# Fitting a nanobody to DOPA 4,5-dioxygenase

On a loop of bacterial DOPA 4,5-dioxygenase sits an arginine that offers a binder a positive charge, a long side chain to lean on and a backbone open to hydrogen bonding. The nanobody examined here meets it with its CDR3 loop.

Target sequence: MMKEDTINIVGFHAHIYFDADNRDAAARVREGLTQFEVQLGRWHDKPIGPHPQAMYQVAFLPDQFGKVVPWLMLNREGLDILIHPETGDDVADHTKHSLWLGEKLELNVEFLRPRTANASLRSIRAQGEGVTPE

Starting nanobody: QVQLQESGGGLVQPGGSLRLSCAASGFNILLNLMSWVRQAPGEGREWVSFIRNVVDQTYYADSVKGRFTIARDNVKNTLYLLMDSLKSDDTAVYYCAKADSWYEFDYPDYWGQGTQVTVSS

Structure prediction before any mutation:
């Protein structure tokens, strides 16, 4: 296999997986993550995209990796966590480039393959905990 | 608090150009999927364009390819839509929207009040 240069990593995502039984733990982890320069995504209480269960996303730039990831290693409270780079190759980033804390989950990678057809937004889904536009 | 404020709409003749702006506050546009969505009178919302979080990749609906350009200014935390060769079919309210990732481009969690673009002779 060819060696790839880490300069191609332009950011990272962490996905904090949970279920109804441990959502409180996910909330405590989320609160702790506010100490870092991260972007916390919305709560998804149902599977979305490639993710097989409830989760929220944490996005950060490479300079936060050495702060965020060790903190999660110590403070995840048993939650399973996917950490992956952003290189522009979504399938590889979620598979061969991925890092798992806890149990490795089976991702639905078909959602990661490029689509070239136009998508209709006629039924925009307004789910999650975000605020609807004014 | 997340806010998105669109501006730059107006009345233009066919073949004209406009630049839409979306000033964002309460979050970093670089770490989010940012998109433009439009809605013509009596129709559903139609995806127009998005730019991926961190990865500088842009995507366009077939109806606007080659005429529209999405761009962002990370310093000003502002998203743009540069619209050239406008047609009457482009008449719509244009919304700036945010989502966590690109596979959620049809599932934004926030969008603004919109700005009207009207293309007529």
């Amino acid at each position: 296999m060819m060696k790839e240069d880490t300069i191609n990593i332009v950011g990272f995502h962490a996905h904090i997986y949970f279920d109804a039984d441990n959502r409180d733990a996910a909330a405590r982890v989320r609160e702790g993550l506010t100490q870092f320069e991260v972007q916390l995504g919305r709560w998804h209480d149902k599977p979305i995209g490639p993710h097989p269960q409830a989760m929220y996303q944490v996005a950060f730039l490479p300079d936060q990796f050495g702060k965020v990831v060790p903190w999660l290693m110590l403070n995840r409270e048993g939650l399973d966590i996917l950490i992956h780079p952003e290189t522009g190759d979504d399938v590889a980033d979620h598979t061969k480039h991925s890092l798992w804390l806890g149990e490795k989950l089976e991702l639905n990678v078909e959602f990661l393959r490029p689509r070239t057809a136009n998508a209709s937004l006629r039924s925009i889904r307004a789910q999650g905990e975000g605020v609807t536009p004014e | 608090q997340v806010q998105l404020q669109e501006s730059g709409g107006g009345l233009v003749q066919p073949g004209g150009s406009l630049r839409l702006s979306c000033a964002a506050s309460g979050f970093n546009i670089l770490l989010n999927l940012m998109s433009w969505v439009r809605q013509a009178p009596g129709e559903g919302r139609e995806w127009v364009s998005f730019i991926r979080n961190v990865v500088d990749q842009t995507y366009y609906a077939d109806s606007v390819k080659g005429r529209f350009t999405i761009a962002r200014d990370n310093v000003k935390n502002t998203l743009y839509l540069l619209m050239d060769s406008l047609k009457s079919d482009d008449t719509a309210v244009y919304y700036c929207a945010k989502a966590d990732s690109w596979y959620e481009f049809d599932y934004p969690d926030y969008w603004g009040q919109g700005t009207q673009v009207t293309v007529s002779s």

All structures and binding outcomes here are computed predictions, not measurements. Numbering runs sequentially along each chain, without an antibody scheme. Each variant is compared with the parent sequence, the best design so far.

## 1. Lysine in place of Gln57

Introducing lysine in place of the binder's Gln57 leaves predicted affinity about unchanged. In CDR2, the glutamine only grazes target Gly88, while lysine hydrogen-bonds to its backbone. The new bond brings no evident benefit.

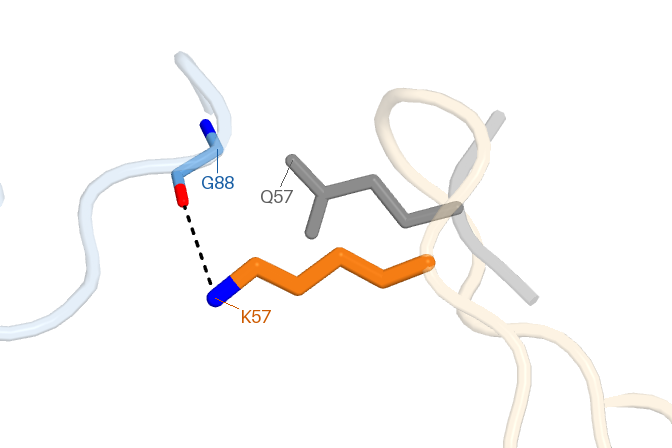
Lysine in place of binder Gln57 near target Gly88, with the old side chain gray, the new one orange and target residues blue. Dashes in these pictures mark polar contacts in a single prediction; only those that persist from model to model count as bonds in the text.

## 2. Isoleucine in place of Val55

Between the parent sequence and the variant with isoleucine in place of Val55, neither is predicted to bind better. Both side chains rest against target Gly88, so extra bulk at this CDR2 position seems to add little.

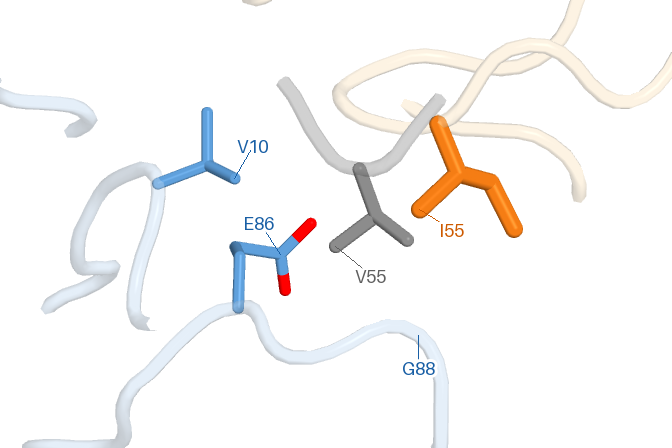
Isoleucine in place of Val55, with target Val10, Glu86 and Gly88.

## 3. Histidine in place of Asp100

Histidine in place of Asp100 is predicted to be affinity-reducing. This CDR3 aspartate hydrogen-bonds to the backbone of target Arg42 and, through its own backbone, to target Gln57. Histidine lies against target Gln39 and Gly41 but makes neither bond, and the nanobody shifts. The ring probably fits poorly where a compact carboxylate meets the target's backbone.

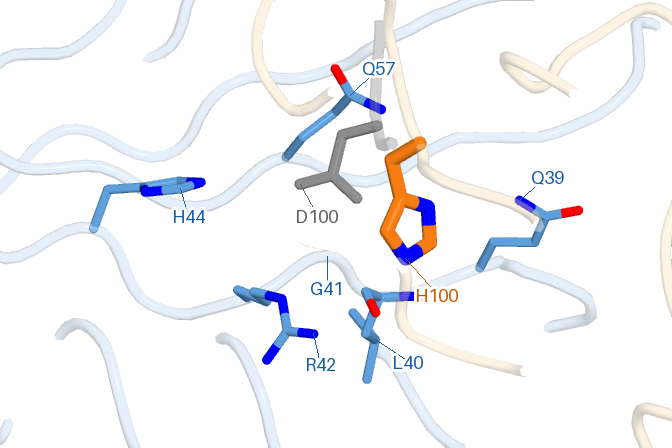
Histidine in place of Asp100, with target Gln39, Gly41, Arg42 and Gln57.

## 4. Isoleucine in place of Tyr110

Set against the parent sequence, the variant with isoleucine in place of Tyr110 is indistinguishable in modelled binding. The CDR3 tyrosine merely brushes target Pro133, and isoleucine makes no lasting contact. The binder resettles, bringing its framework Arg45 and Tyr95 against that proline.

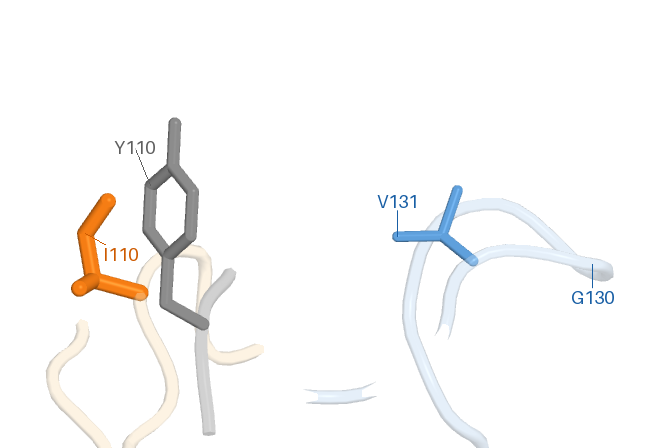
Isoleucine in place of Tyr110, with target Gly130 and Val131.

## 5. Leucine in place of Phe105

Putting leucine in place of Phe105 leaves computed affinity much the same. Either CDR3 side chain sits against target Leu121, suggesting that this hydrophobic contact does not require an aromatic ring.

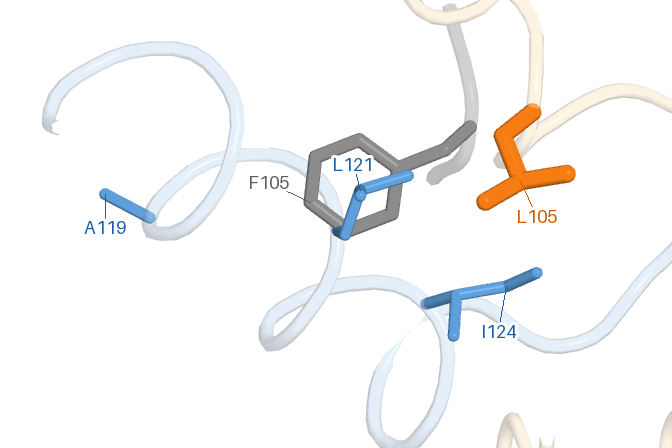
Leucine in place of Phe105, with target Ala119, Leu121 and Ile124.

## 6. Tyrosine in place of Arg52, glutamate in place of Asp106

This variant carries tyrosine in place of Arg52 and glutamate in place of Asp106, and the parent sequence is the better predicted binder. Arg52 in CDR2 forms salt bridges with target Glu86 and Asp90, whereas tyrosine finds no stable partner. In CDR3, either acid only skims the area around target Ile124. Lost charge pairing is the likely cause, though neither mutation is tested alone.

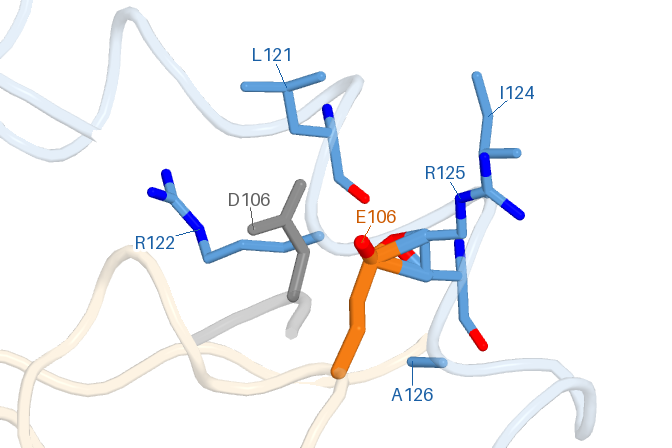
Glutamate in place of Asp106, with target Arg122, Ile124 and Arg125.

## 7. Methionine in place of Glu104, isoleucine in place of Tyr110

Together, methionine in place of Glu104 and isoleucine in place of Tyr110 are computed to be affinity-neutral. Glu104 in CDR3 hydrogen-bonds to target His44 and touches Ile48. Methionine lies against both, perhaps making up in packing for the missing bond. Isoleucine again has no firm contact.

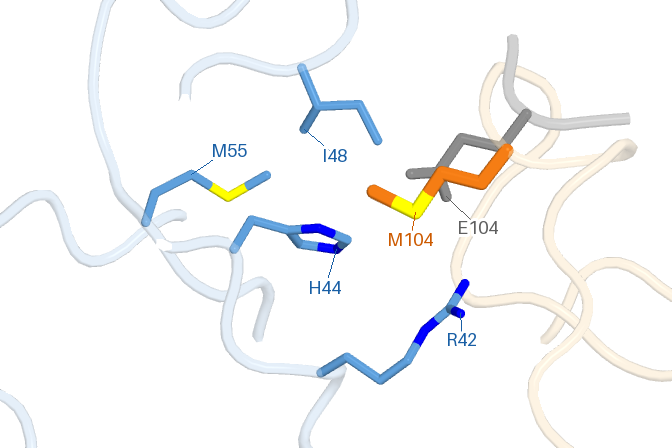
Methionine in place of Glu104, with target Arg42, His44 and Ile48.

## 8. Tyrosine in place of Trp102, lysine in place of Tyr107

With tyrosine in place of Trp102 and lysine in place of Tyr107, predicted binding is inferior to the parent's. Tyr102 touches target Asp90 but lacks tryptophan's hydrogen bond to it. Lys107 keeps a backbone hydrogen bond to target Arg42, but loses the ring's packing and brings a like charge nearby. Either CDR3 change could be responsible.

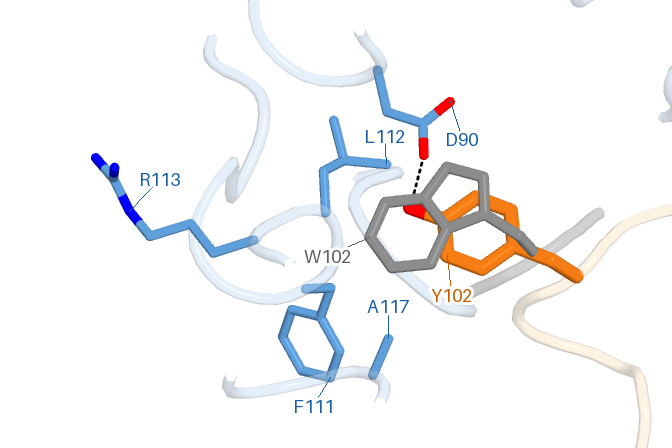
Tyrosine in place of Trp102, with target Asp90, Phe111 and Ala117.

## 9. Threonine in place of Tyr107

Introducing threonine in place of Tyr107 leaves expected affinity essentially unchanged. The backbone bond to target Arg42 survives, and a side-chain hydrogen bond replaces the ring's packing. As the binder shifts, its Trp102 loses the bond to target Asp90, so that bond may be dispensable.

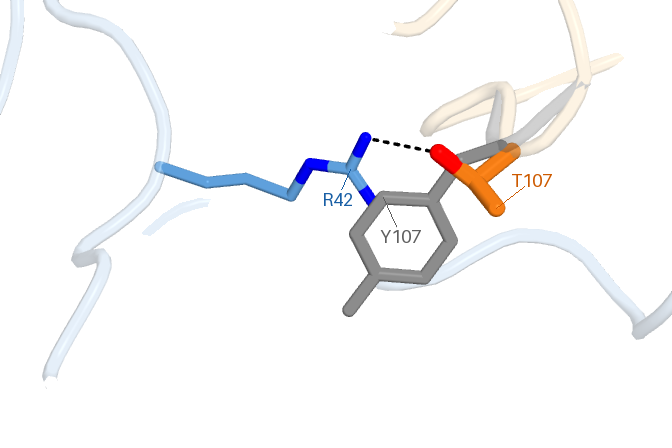
Threonine in place of Tyr107 beside target Arg42, with the old binder overlaid on the new pose.

## 10. Threonine in place of Asp100

Against the variant with threonine in place of Asp100, the parent sequence is by far the better predicted binder. Threonine retains the backbone bond to target Gln57 but loses both the contact with Gly41 and the bond to Arg42's backbone. Histidine also loses the Arg42 bond, which points to it as a reason aspartate suits this position.

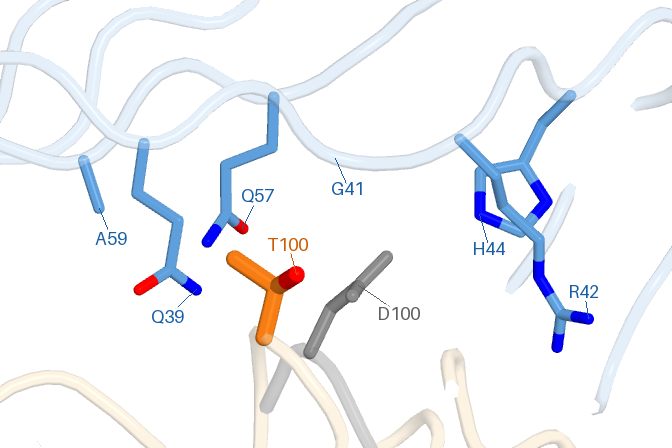
Threonine in place of Asp100, with target Gly41, Arg42 and Gln57.

## 11. Methionine in place of Phe105

Methionine in place of Phe105 is predicted to be affinity-neutral. It lets go of target Leu121 and scarcely reaches Ile124. Meanwhile, binder Asp109 gains a salt bridge with target Arg42, which may compensate.

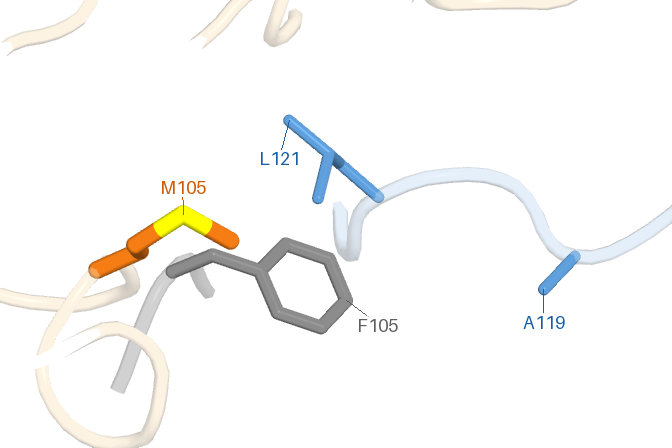
Methionine in place of Phe105, with target Ala119 and Leu121.

## 12. Serine in place of Asn32

Set against the parent sequence, the variant with serine in place of Asn32 shows superior modelled binding. In CDR1, asparagine simply rests against target Gln39, while the smaller serine hydrogen-bonds to it. The nanobody shifts, and its Asn28 backbone also bonds to Gln39, although its Leu30 leaves target Leu61. Better polar pairing plausibly explains the gain. This variant becomes the parent sequence.

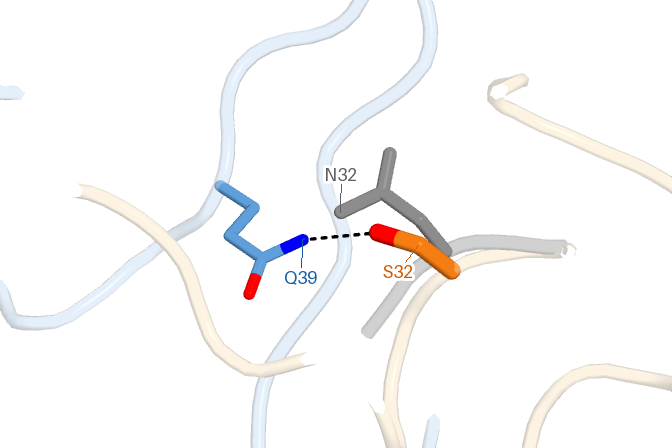
Serine in place of Asn32, with target Gln39.

## 13. Arginine in place of Glu104

Introducing arginine in place of Glu104 sharply decreases predicted affinity. In the current parent, the glutamate forms a salt bridge with target Arg42 and a hydrogen bond to His44. Arginine keeps only the contact with target Ile48, and binder Tyr107 loses its backbone bond to Arg42. Since uncharged methionine is tolerated in variant 7, repulsion from Arg42 seems a likelier cause than loss of the acid alone.

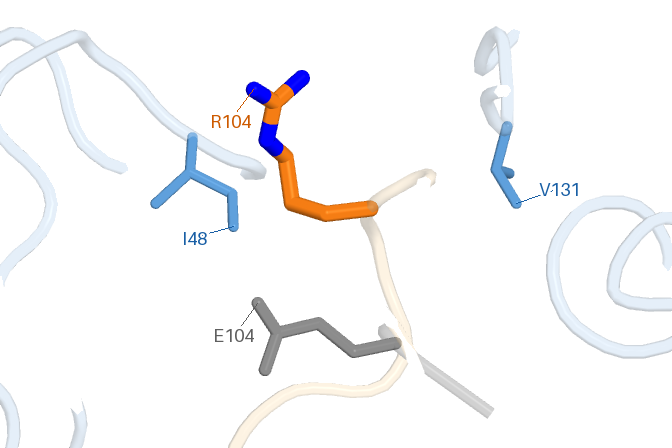
Arginine in place of Glu104 near target Ile48 and Val131, with the old binder overlaid on the new pose.

## 14. Asparagine in place of Val54

Of the parent sequence and the variant with asparagine in place of Val54, neither has a predicted edge. Both CDR2 side chains nestle against target Val10 and Glu86, a mixed surface that apparently accepts polar and nonpolar neighbors.

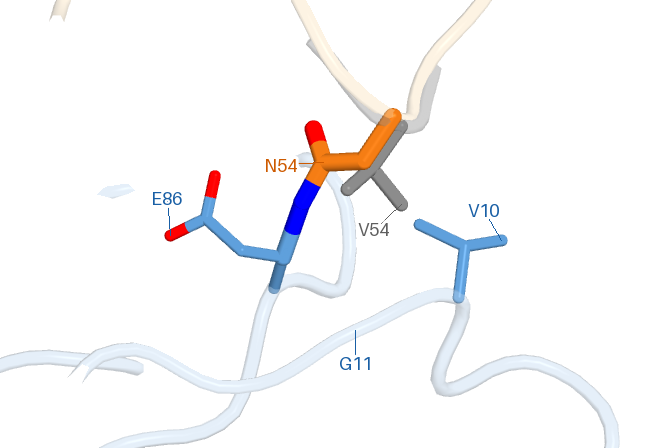
Asparagine in place of Val54, with target Val10, Gly11 and Glu86.

## 15. Glutamine in place of Asn53

Glutamine in place of Asn53 is computed to be affinity-enhancing. Both CDR2 amides hydrogen-bond to target Glu86, but glutamine also presses against that residue and target His13. Its extra methylene probably fills space without sacrificing the bond. The mutation joins Ser32 in the parent sequence.

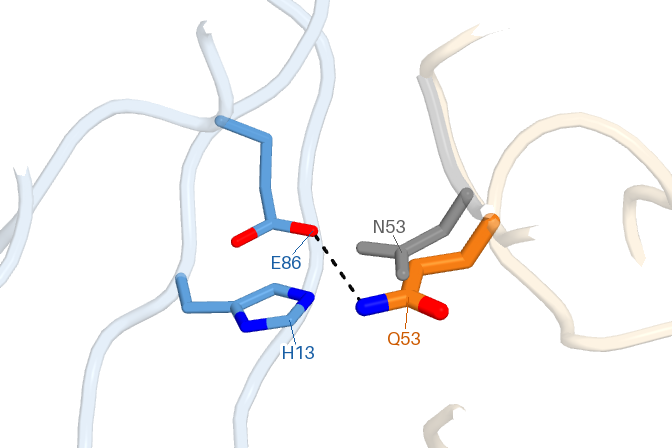
Glutamine in place of Asn53, with target His13 and Glu86.

## 16. Threonine in place of Ser101, asparagine in place of Tyr107

With threonine in place of Ser101 and asparagine in place of Tyr107, predicted binding is superior to the parent's. Serine lightly touches target Gln57, and threonine adds only a faint contact with target His13. Asparagine preserves the backbone bond to target Arg42 without tyrosine's packing. These contacts do not explain the gain, and neither CDR3 mutation can be credited alone. Both are kept.

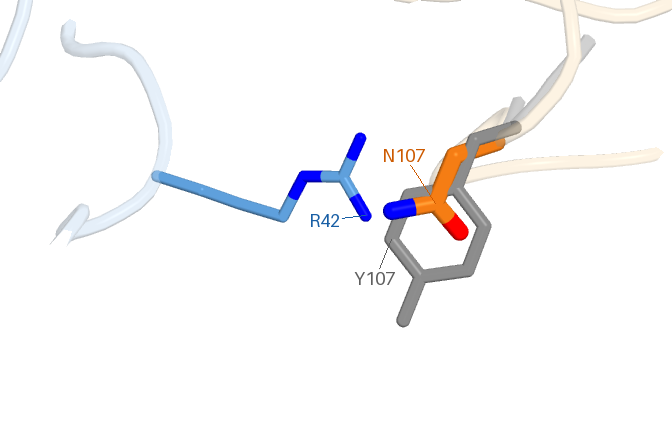
Asparagine in place of Tyr107, with target Arg42.

## What this target wants

The best design combines Ser32, Gln53, Thr101 and Asn107. It is predicted to bind far better than the start, with a confidently modelled interface.

Final sequence: QVQLQESGGGLVQPGGSLRLSCAASGFNILLSLMSWVRQAPGEGREWVSFIRQVVDQTYYADSVKGRFTIARDNVKNTLYLLMDSLKSDDTAVYYCAKADTWYEFDNPDYWGQGTQVTVSS

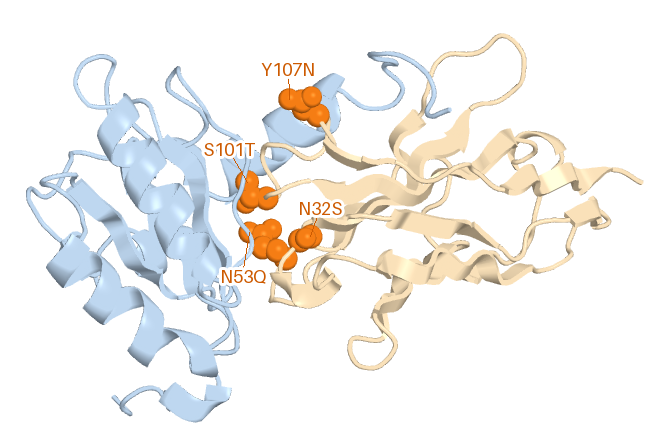
The final complex, with the target pale blue, the binder pale orange and side chains that differ from the start as orange spheres.

Around target Arg42, the predictions favor aspartate at binder position 100 to bond with the target's backbone. Position 104 suits glutamate and appears to tolerate methionine. At 107, a backbone bond persists with every replacement tried, and the aromatic ring seems optional.

Elsewhere, they favor a small hydrogen-bonding serine at 32 facing target Gln39, the longer amide of glutamine at 53 against target His13 and Glu86, and probably arginine at 52 for target Glu86 and Asp90. Binder Leu31, Trp102 and Tyr103 supply packing, though none is varied alone. Positions 54, 55, 57, 105 and 110 accept the substitutions tried.

The predictions argue most strongly against threonine at 100 and arginine at 104, and also against histidine at 100. With less certainty, because the mutations come in pairs, they discourage removing Arg52, replacing Trp102 or placing lysine at 107 beside the target's arginine.